Interviewer: What chemical problem does a binder face on this HMG box domain-containing protein from Oxyuridae?

Designer: The site mixes aromatic and aliphatic side chains with lysines, arginines and small polar groups. A binder has to cover greasy surface without stranding charges or hydrogen-bonding partners. All structures and binding outcomes here are computed estimates, and none has been measured.

Interviewer: The target sequence is MAPKAEGRKKKDPNAPKQPLSAYFLWLSENRERIKTEHPDAKITEISKIAGAEWGQITDKTRWEEMAKKEKERYQREMTAYEQSKQQ

The starting design, an 83-residue minibinder, is SPEDLAIIENIAKQFIEIFRDDIVELAKEEGIEEAFKAIEEIVEVSLPAPAATNPEIPPSLQERIKREAIRELKEMLREAMAQ

The two are predicted to dock like this:
Amino acid sequence: MAPKAEGRKKKDPNAPKQPLSAYFLWLSENRERIKTEHPDAKITEISKIAGAEWGQITDKTRWEEMAKKEKERYQREMTAYEQSKQQ
Amino acid sequence: SPEDLAIIENIAKQFIEIFRDDIVELAKEEGIEEAFKAIEEIVEVSLPAPAATNPEIPPSLQERIKREAIRELKEMLREAMAQ
Repeated sequence: MAPKAEGRKKKDPNAPKQPLSAYFLWLSENRERIKTEHPDAKITEISKIAGAEWGQITDKTRWEEMAKKEKERYQREMTAYEQSKQQ
Repeated sequence: SPEDLAIIENIAKQFIEIFRDDIVELAKEEGIEEAFKAIEEIVEVSLPAPAATNPEIPPSLQERIKREAIRELKEMLREAMAQ
């Protein structure tokens, strides 16, 4: 039985998924492309490349709108989730 | 504050979701100490970009988020490597 630490709590599978921020939403869409373009790069190099690409984007509106919708979705689902646990 | 803790935990969980598989793969290829170093660098490099464009991550919380993300990723890695 693996020990459970306070800072890493095992999540209920019925709990809503965490809302991703704009950068991580963009990264989720682009990480495989970046890995393909840099086949020998380690994850630390991929992370640096990704951060630089994100910094060059002048219009981040699409991912910022996605992140706002994700946060709103999470808030609705968390409210329902916590009510069902209290019942 | 409860709101600050929720932000800190949310961002730390995002790091786990995004980087878990790559970090575990790195540890299998290069060893756990190299993966611990990579965790610190990944968090240092990755957090400023979302913080600059996300008003929910105020500068006063960035160090707490870095510390918690690093701690959570290292704990995740220890558990994954113990299996």

Each variant is compared with the incumbent, the best design so far. In the binder's first helix, Phe19 rests against target Phe24 and Ile43. Should Phe19→Tyr go into the affinity-maturation round?

Designer: It is optional, as predicted binding hardly changes. Tyr19 keeps Ile43 and hydrogen-bonds to target Ser47, but loses Phe24. The gain and loss may cancel, and the starting design stays.

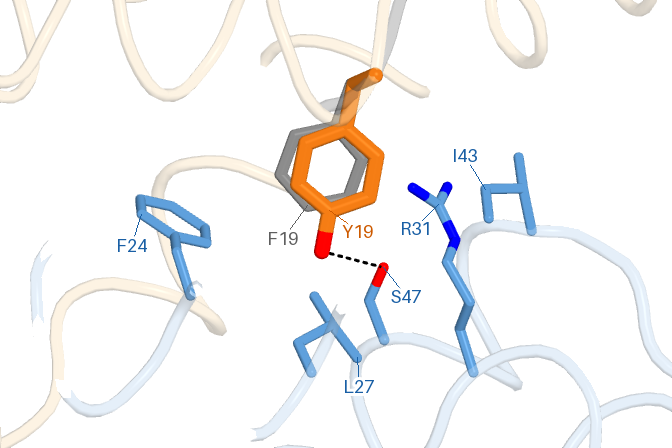
Phe19→Tyr near target Phe24, Ile43 and Ser47, with the old side chain gray, the new one orange and target residues blue. Each close-up shows one of several predicted models, with close polar atoms joined by dashes; only those that persist from model to model count as bonds in the text.

Interviewer: Binder Ile42, in the second helix, touches target Ile43 and Thr44. How does Ile42→Gln affect the thermodynamic favourability of binding?

Designer: It drops sharply in the prediction. Gln42 hydrogen-bonds to target Ser47 but gives up both packing partners, and binder Phe19 loses target Phe24. A polar amide is probably a poor replacement for that hydrophobic fit.

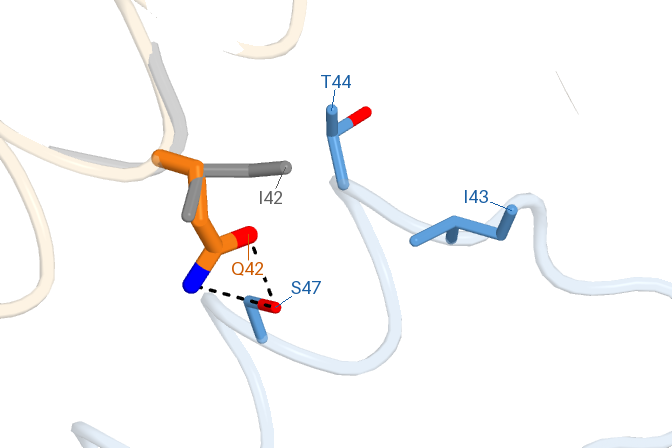
Ile42→Gln with target Ile43, Thr44 and Ser47.

Interviewer: Binder Glu17 only grazes target Gln18 and Leu20, while Phe19 meets Phe24 and Ile43. Does Glu17→Ile + Phe19→Tyr improve or worsen binding?

Designer: It improves predicted binding and becomes the incumbent. Ile17 settles against target Leu20, and Tyr19 again reaches Ile43 and Ser47. Binder Pro50 and Thr53 also pick up target Phe24 and Trp54, respectively. Since Tyr19 alone is neutral, Ile17 likely makes the difference, giving the leucine a nonpolar neighbour.

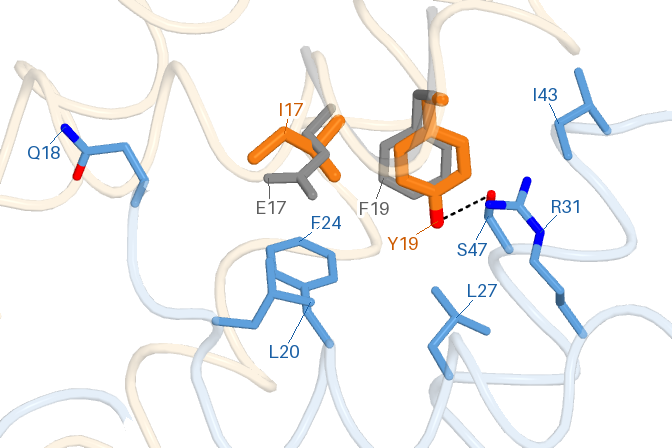
Glu17→Ile + Phe19→Tyr with target Gln18, Leu20, Phe24, Ile43 and Ser47.

Interviewer: Binder Gln14, in the first helix, hydrogen-bonds to the target backbone at Pro19 and Ser21 and to the Ser21 side chain, while touching Leu20 and Phe24. Does Gln14→Leu disrupt association?

Designer: Yes, severely, according to the model. Leu14 keeps the Leu20 and Phe24 contacts but cannot make those hydrogen bonds. Binder Asn10 also loses its bonds to target Gln18 and Pro19. The glutamine amide probably anchors this stretch of the target.

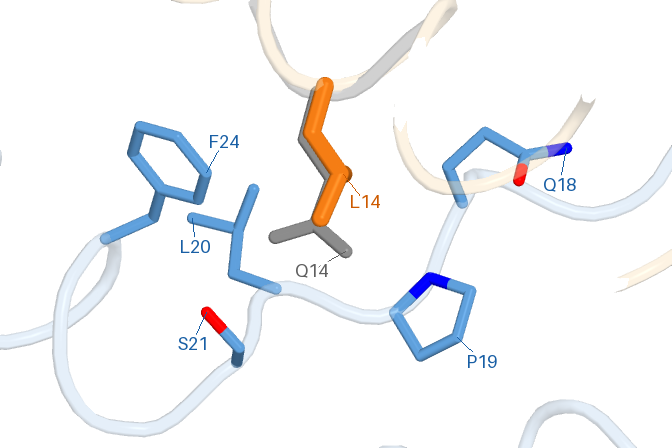
Gln14→Leu with target Pro19, Leu20, Ser21 and Phe24.

Interviewer: Binder Asn10 bonds to target Gln18 and the Pro19 backbone, and Ala49, in the second helix, touches target Tyr23. Should Asn10→Ser + Ala49→His go into affinity maturation?

Designer: Yes, the pair is predicted to boost binding and gives the new incumbent. Ser10 keeps only the Gln18 bond, while His49 lies against target Gly51 and Trp54. Binder Ile17 gains target Gln18, though Gln14 loses its bond to the Ser21 side chain. A ring beside tryptophan could help, but neither substitution can be credited separately.

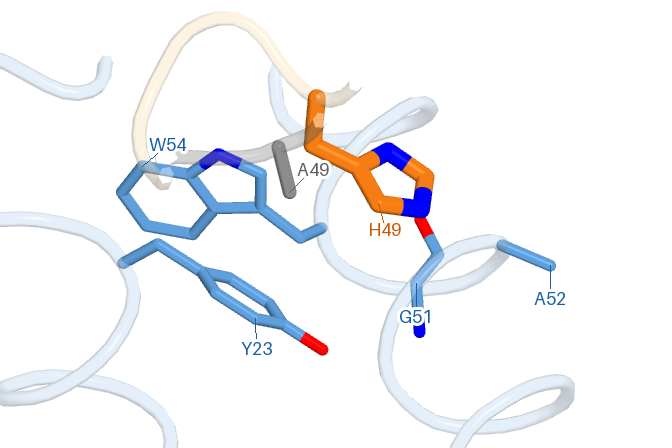
Ala49→His with target Tyr23, Gly51 and Trp54.

Interviewer: Binder Val45, in the second helix, contacts target Ser47 and Lys48. What does Val45→Ile do to the favourability of binding?

Designer: The computed favourability is essentially unaffected, so valine stays. Ile45 has the same partners, while binder Glu41 loses its packing against Lys48. The extra carbon seems to fit without adding anything useful.

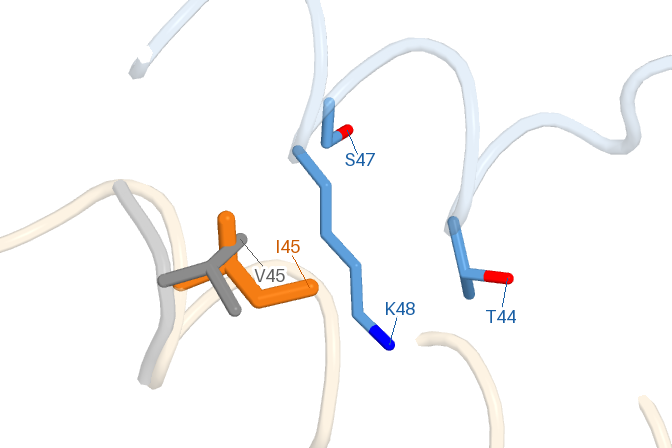
Val45→Ile with target Thr44, Ser47 and Lys48.

Interviewer: Binder Phe15, in the first helix, meets target Phe24, and Glu75, in the third, has no stable partner. Is Phe15→Thr + Glu75→Arg better or worse for binding?

Designer: Much worse, by prediction. Thr15 still touches Phe24, as binder Leu47 now does, but Arg75 sits near the like charge of target Arg8, and binder Tyr19 loses its bond to target Ser47. Lost aromatic bulk, charge repulsion or both could be responsible.

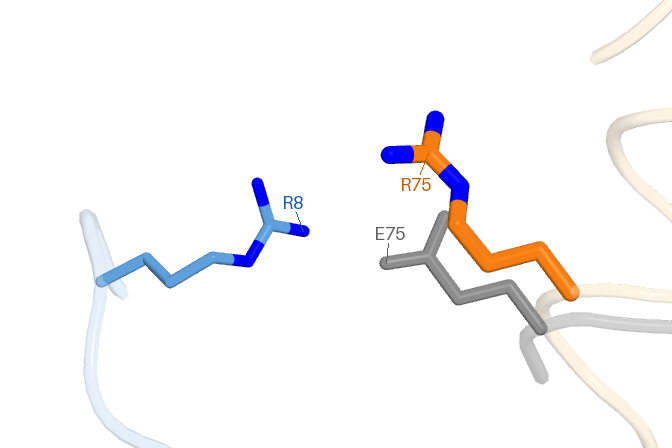
Glu75→Arg with target Arg8.

Interviewer: Binder Ile18, in the first helix, touches target Leu20 and Phe24 and has a backbone hydrogen bond with Arg31. Does Ile18→Met disrupt association?

Designer: No, modelled association is about the same, and isoleucine remains. Met18 keeps those interactions and extends to target Leu27 and Ser28. Its flexible chain seems to be accommodated, but wider contact brings no evident benefit.

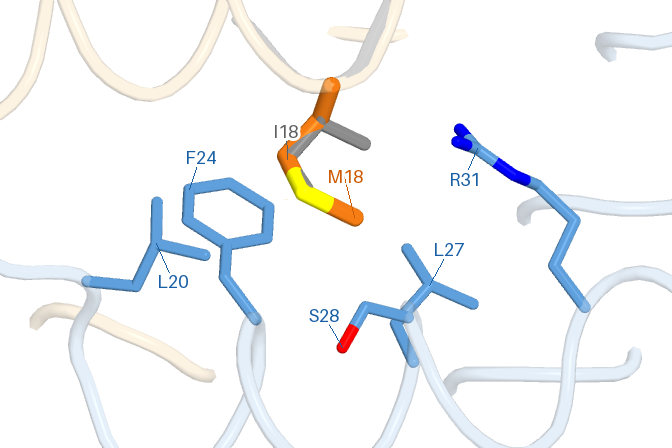
Ile18→Met with target Leu20, Phe24, Leu27, Ser28 and Arg31.

Interviewer: Binder Glu79, in the third helix, has no persistent target contact in the incumbent. Does Glu79→Tyr belong in affinity maturation?

Designer: It is optional, with predicted binding unchanged, and is not carried forward. Tyr79 leans on target Arg8. Aromatic rings can pair well with arginine, but this contact may be too peripheral to matter.

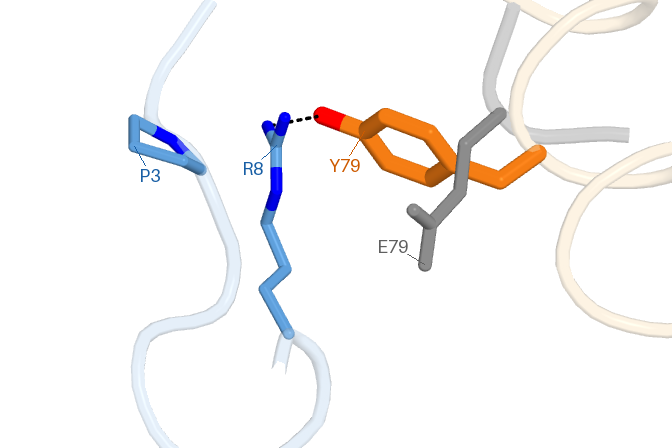
Glu79→Tyr with target Pro3 and Arg8.

Interviewer: Back at binder Ile18, beside target Leu20, Phe24 and Arg31, how does favourability respond to Ile18→Trp?

Designer: It falls steeply in the model. Trp18 contacts target Phe24, Leu27, Ser28 and Arg31, but the binder shifts position. Binder Ile17 loses target Gln18 and Leu20, and Tyr19 loses its bond to Ser47. The rigid indole probably demands room that the flexible methionine does not.

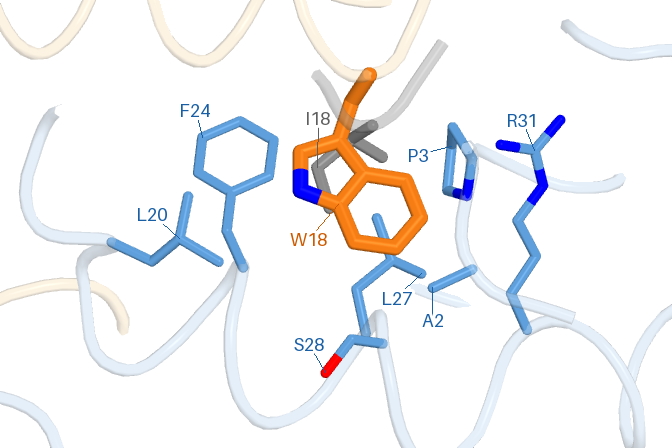
Ile18→Trp with target Leu20, Phe24, Leu27, Ser28 and Arg31.

Interviewer: Ile18 still has those partners, while binder Ala51, in the second helix, has no regular one. Does Ile18→Tyr + Ala51→Val improve or worsen binding?

Designer: It worsens predicted binding greatly. Tyr18 keeps target Phe24 and Arg31 and hydrogen-bonds to Ser28, but both it and binder Ile17 lose Leu20. Val51 finds no lasting contact. Trouble with a ring at position 18 would echo the tryptophan result, although the valine may contribute.

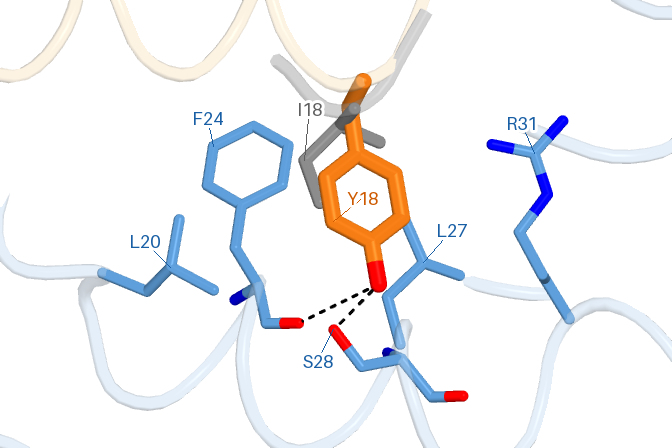
Ile18→Tyr with target Leu20, Phe24, Ser28 and Arg31.

Interviewer: In the second helix, binder Glu41 touches target Thr44 and forms a salt bridge with Lys48, while Val45 meets Ser47 and Lys48. Is association disrupted by Glu41→Asn + Val45→Asp?

Designer: Yes, it is predicted to weaken. Asn41 retains only Thr44, and Asp45 touches Lys48 without replacing the salt bridge. Binder Tyr19 loses its bond to target Ser47, and His49 loses Trp54. The missing ion pair and a carboxylate in a formerly nonpolar spot are both plausible causes.

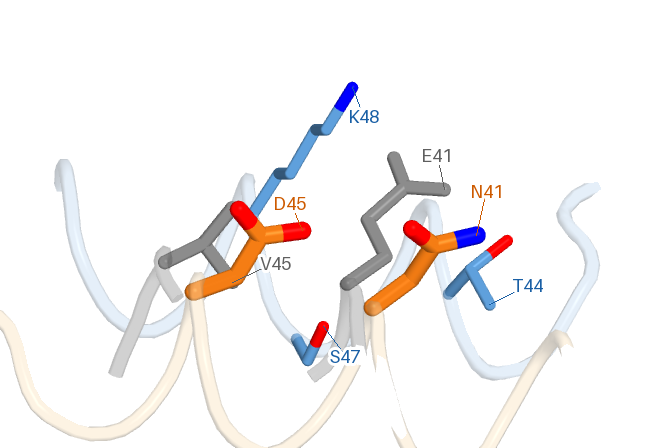
Glu41→Asn + Val45→Asp with target Thr44, Ser47 and Lys48.

Interviewer: Binder Glu9, in the first helix, and Ala52, in the second, make no consistent target contact. Should Glu9→Gln + Ala52→Glu enter affinity maturation?

Designer: They are optional, since computed binding barely moves, and the incumbent stands. Neither new side chain engages the target, which probably explains the tolerance. Binder Ile17 loses target Gln18 at no apparent cost.

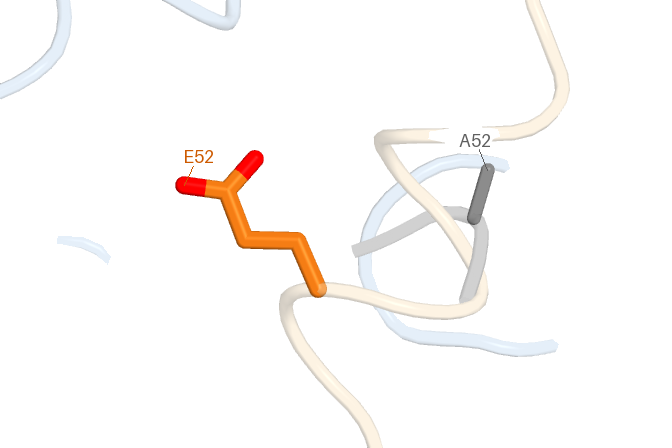
Ala52→Glu, with the old binder laid onto the new pose and no target residue close enough to draw.

Interviewer: Binder Ile17 lies against target Gln18 and Leu20. How is favourability affected by Ile17→Ser?

Designer: The prediction has it going down. Ser17 holds neither partner, presumably being too short and polar to cover them. That supports the idea that isoleucine drives the earlier gain over glutamate.

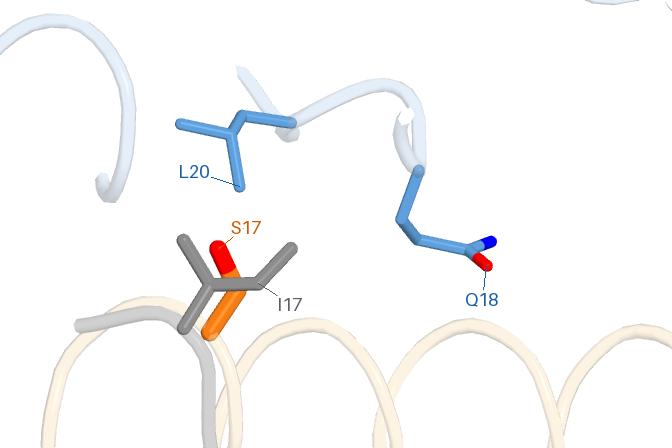
Ile17→Ser with target Gln18 and Leu20.

Interviewer: Binder Pro50, in the second helix, has no steady partner in the incumbent. Can you tell me whether Pro50→Ile improves or worsens binding?

Designer: It improves modelled binding, and this variant takes over. Ile50 nestles against target Tyr23 and Phe24. Binder Tyr19 gains Phe24, Ser46 bonds to target Ser47, and Thr53 reaches Glu64, although Ile17 loses Leu20 and Val45 loses Ser47. Covering the aromatic pair with a branched hydrocarbon is the likely benefit, and removing proline may also ease the helix.

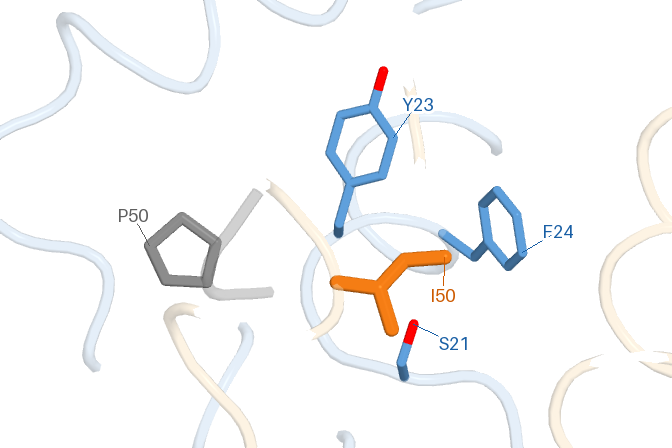
Pro50→Ile with target Ser21, Tyr23 and Phe24, the old binder laid onto the new pose.

Interviewer: Binder Ser46, in the second helix, bonds to target Ser47, and Glu56, in a loop, forms a salt bridge with Lys71. Does Ser46→Thr + Glu56→Asp disrupt association?

Designer: No, predicted association is unaffected, and the pair is not kept. Thr46 exchanges the hydrogen bond for contact with target Tyr23 and Phe24, while Asp56 preserves the bridge. It looks like an even trade alongside a conserved charge.

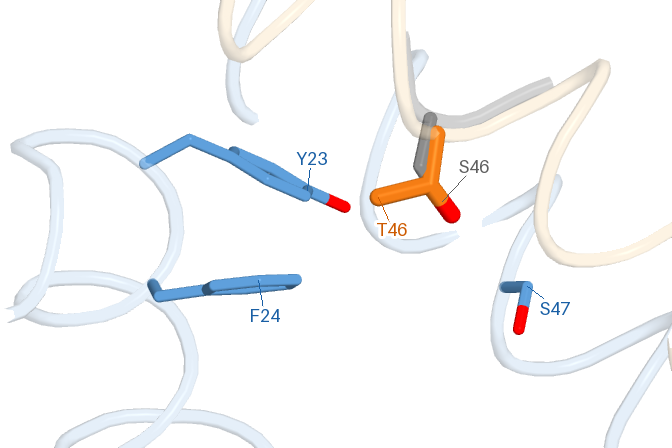
Ser46→Thr with target Tyr23, Phe24 and Ser47.

Interviewer: Binder Glu72, in the third helix, now has no reliable target contact. Should Glu72→Tyr go into affinity maturation?

Designer: It is optional, as expected binding is similar, so glutamate stays. Tyr72 finds no firm partner either, suggesting this position contributes little. Binder Asn54 gains a hydrogen bond to target Lys71 without visible benefit.

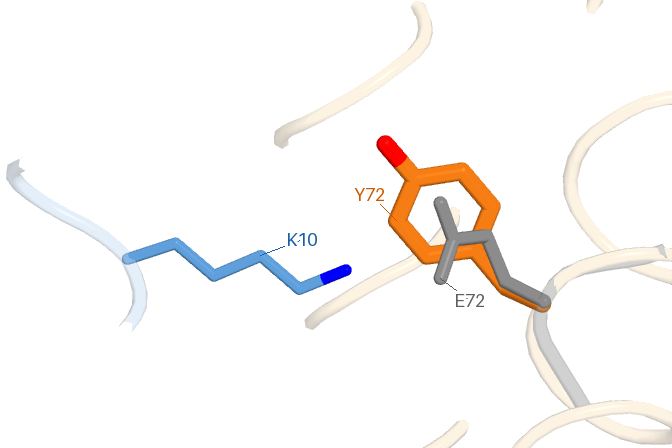
Glu72→Tyr with target Lys10.

Interviewer: Binder His49 now touches target Tyr23, Gly51 and Trp54. What happens to favourability with His49→Phe?

Designer: It holds level in the prediction, and histidine remains. Phe49 has the same partners, so the histidine's nitrogens appear dispensable. Binder Tyr19 loses its bond to target Ser47, evidently a tolerable loss here.

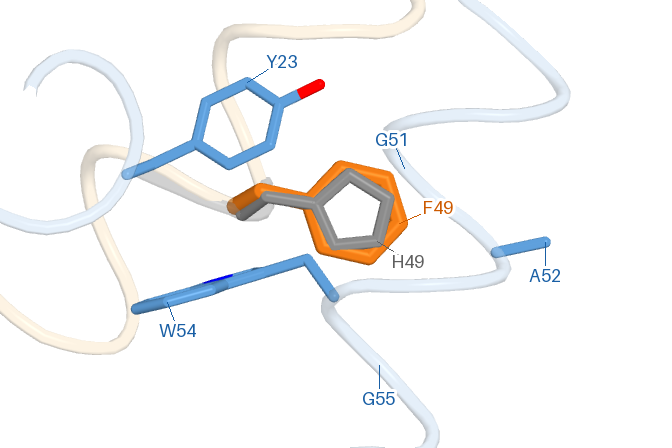
His49→Phe with target Tyr23, Gly51 and Trp54.

Interviewer: Binder Ile18 now contacts target Phe24 and Arg31, and His49 meets Tyr23, Gly51 and Trp54. Does Ile18→Met + His49→Ala improve or worsen binding?

Designer: Neither; it looks neutral in the model and is not adopted. Met18 adds target Leu20 and Leu27, while Ala49 keeps Tyr23 and has a backbone hydrogen bond with Trp54. Binder Thr53 gains target Lys60, and Ser46 loses its bond to Ser47. A ring at position 49 seems unnecessary here, though methionine could be compensating.

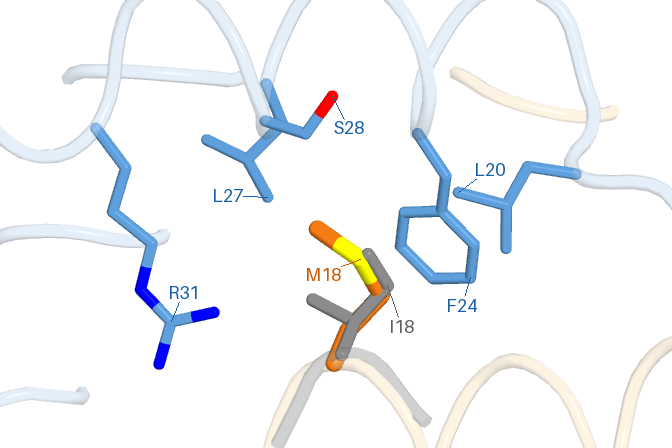
Ile18→Met with target Leu20, Phe24, Leu27 and Arg31.

Interviewer: Which design comes out best overall?

Designer: The one carrying Asn10→Ser + Glu17→Ile + Phe19→Tyr + Ala49→His + Pro50→Ile. It is predicted to bind far better than the start, with a confidently modelled interface.

Its sequence is SPEDLAIIESIAKQFIIIYRDDIVELAKEEGIEEAFKAIEEIVEVSLPHIAATNPEIPPSLQERIKREAIRELKEMLREAMAQ

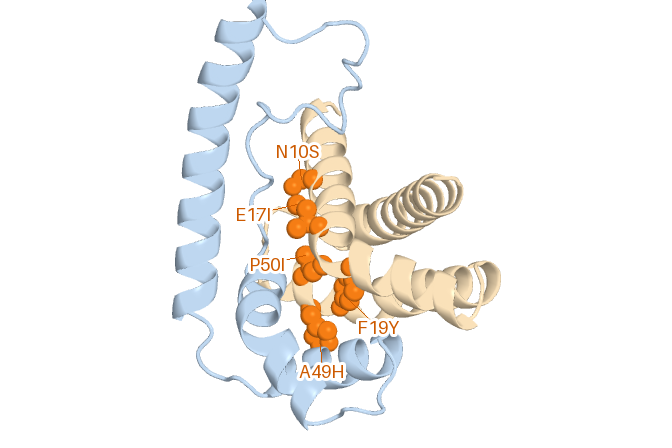
The whole final complex, with the target pale blue, the binder pale orange and side chains that differ from the start as orange spheres.

Interviewer: What does this target want from a binder?

Designer: The predictions favor hydrophobic cover from the first two helices: Ile50 on target Tyr23 and Phe24, Ile42 on Ile43 and Thr44, and Ile17 near Gln18 and Leu20. Around target Phe24, the modelled interface uses Phe15, phenylalanine or tyrosine at binder position 19, and isoleucine or methionine at 18. Positions 45 and 49 allow some latitude, with valine or isoleucine at the former and either ring tried at the latter.

Among polar groups, they favor keeping binder Gln14 bonded to the target backbone. The model also pairs binder Asp22 with target Arg31 and Lys35, Glu30 with Lys42, Glu41 with Lys48, and Glu56 with Lys71, though no variant isolates these bridges.

They argue against leucine at binder position 14, polar replacements at 17 or 42, and bulky rings at 18. Less certainly, because the substitutions come in pairs, they discourage shrinking Phe15, placing arginine near target Arg8, or trading Glu41 and Val45 for asparagine and aspartate. Adding tyrosines to the third helix brings no predicted gain.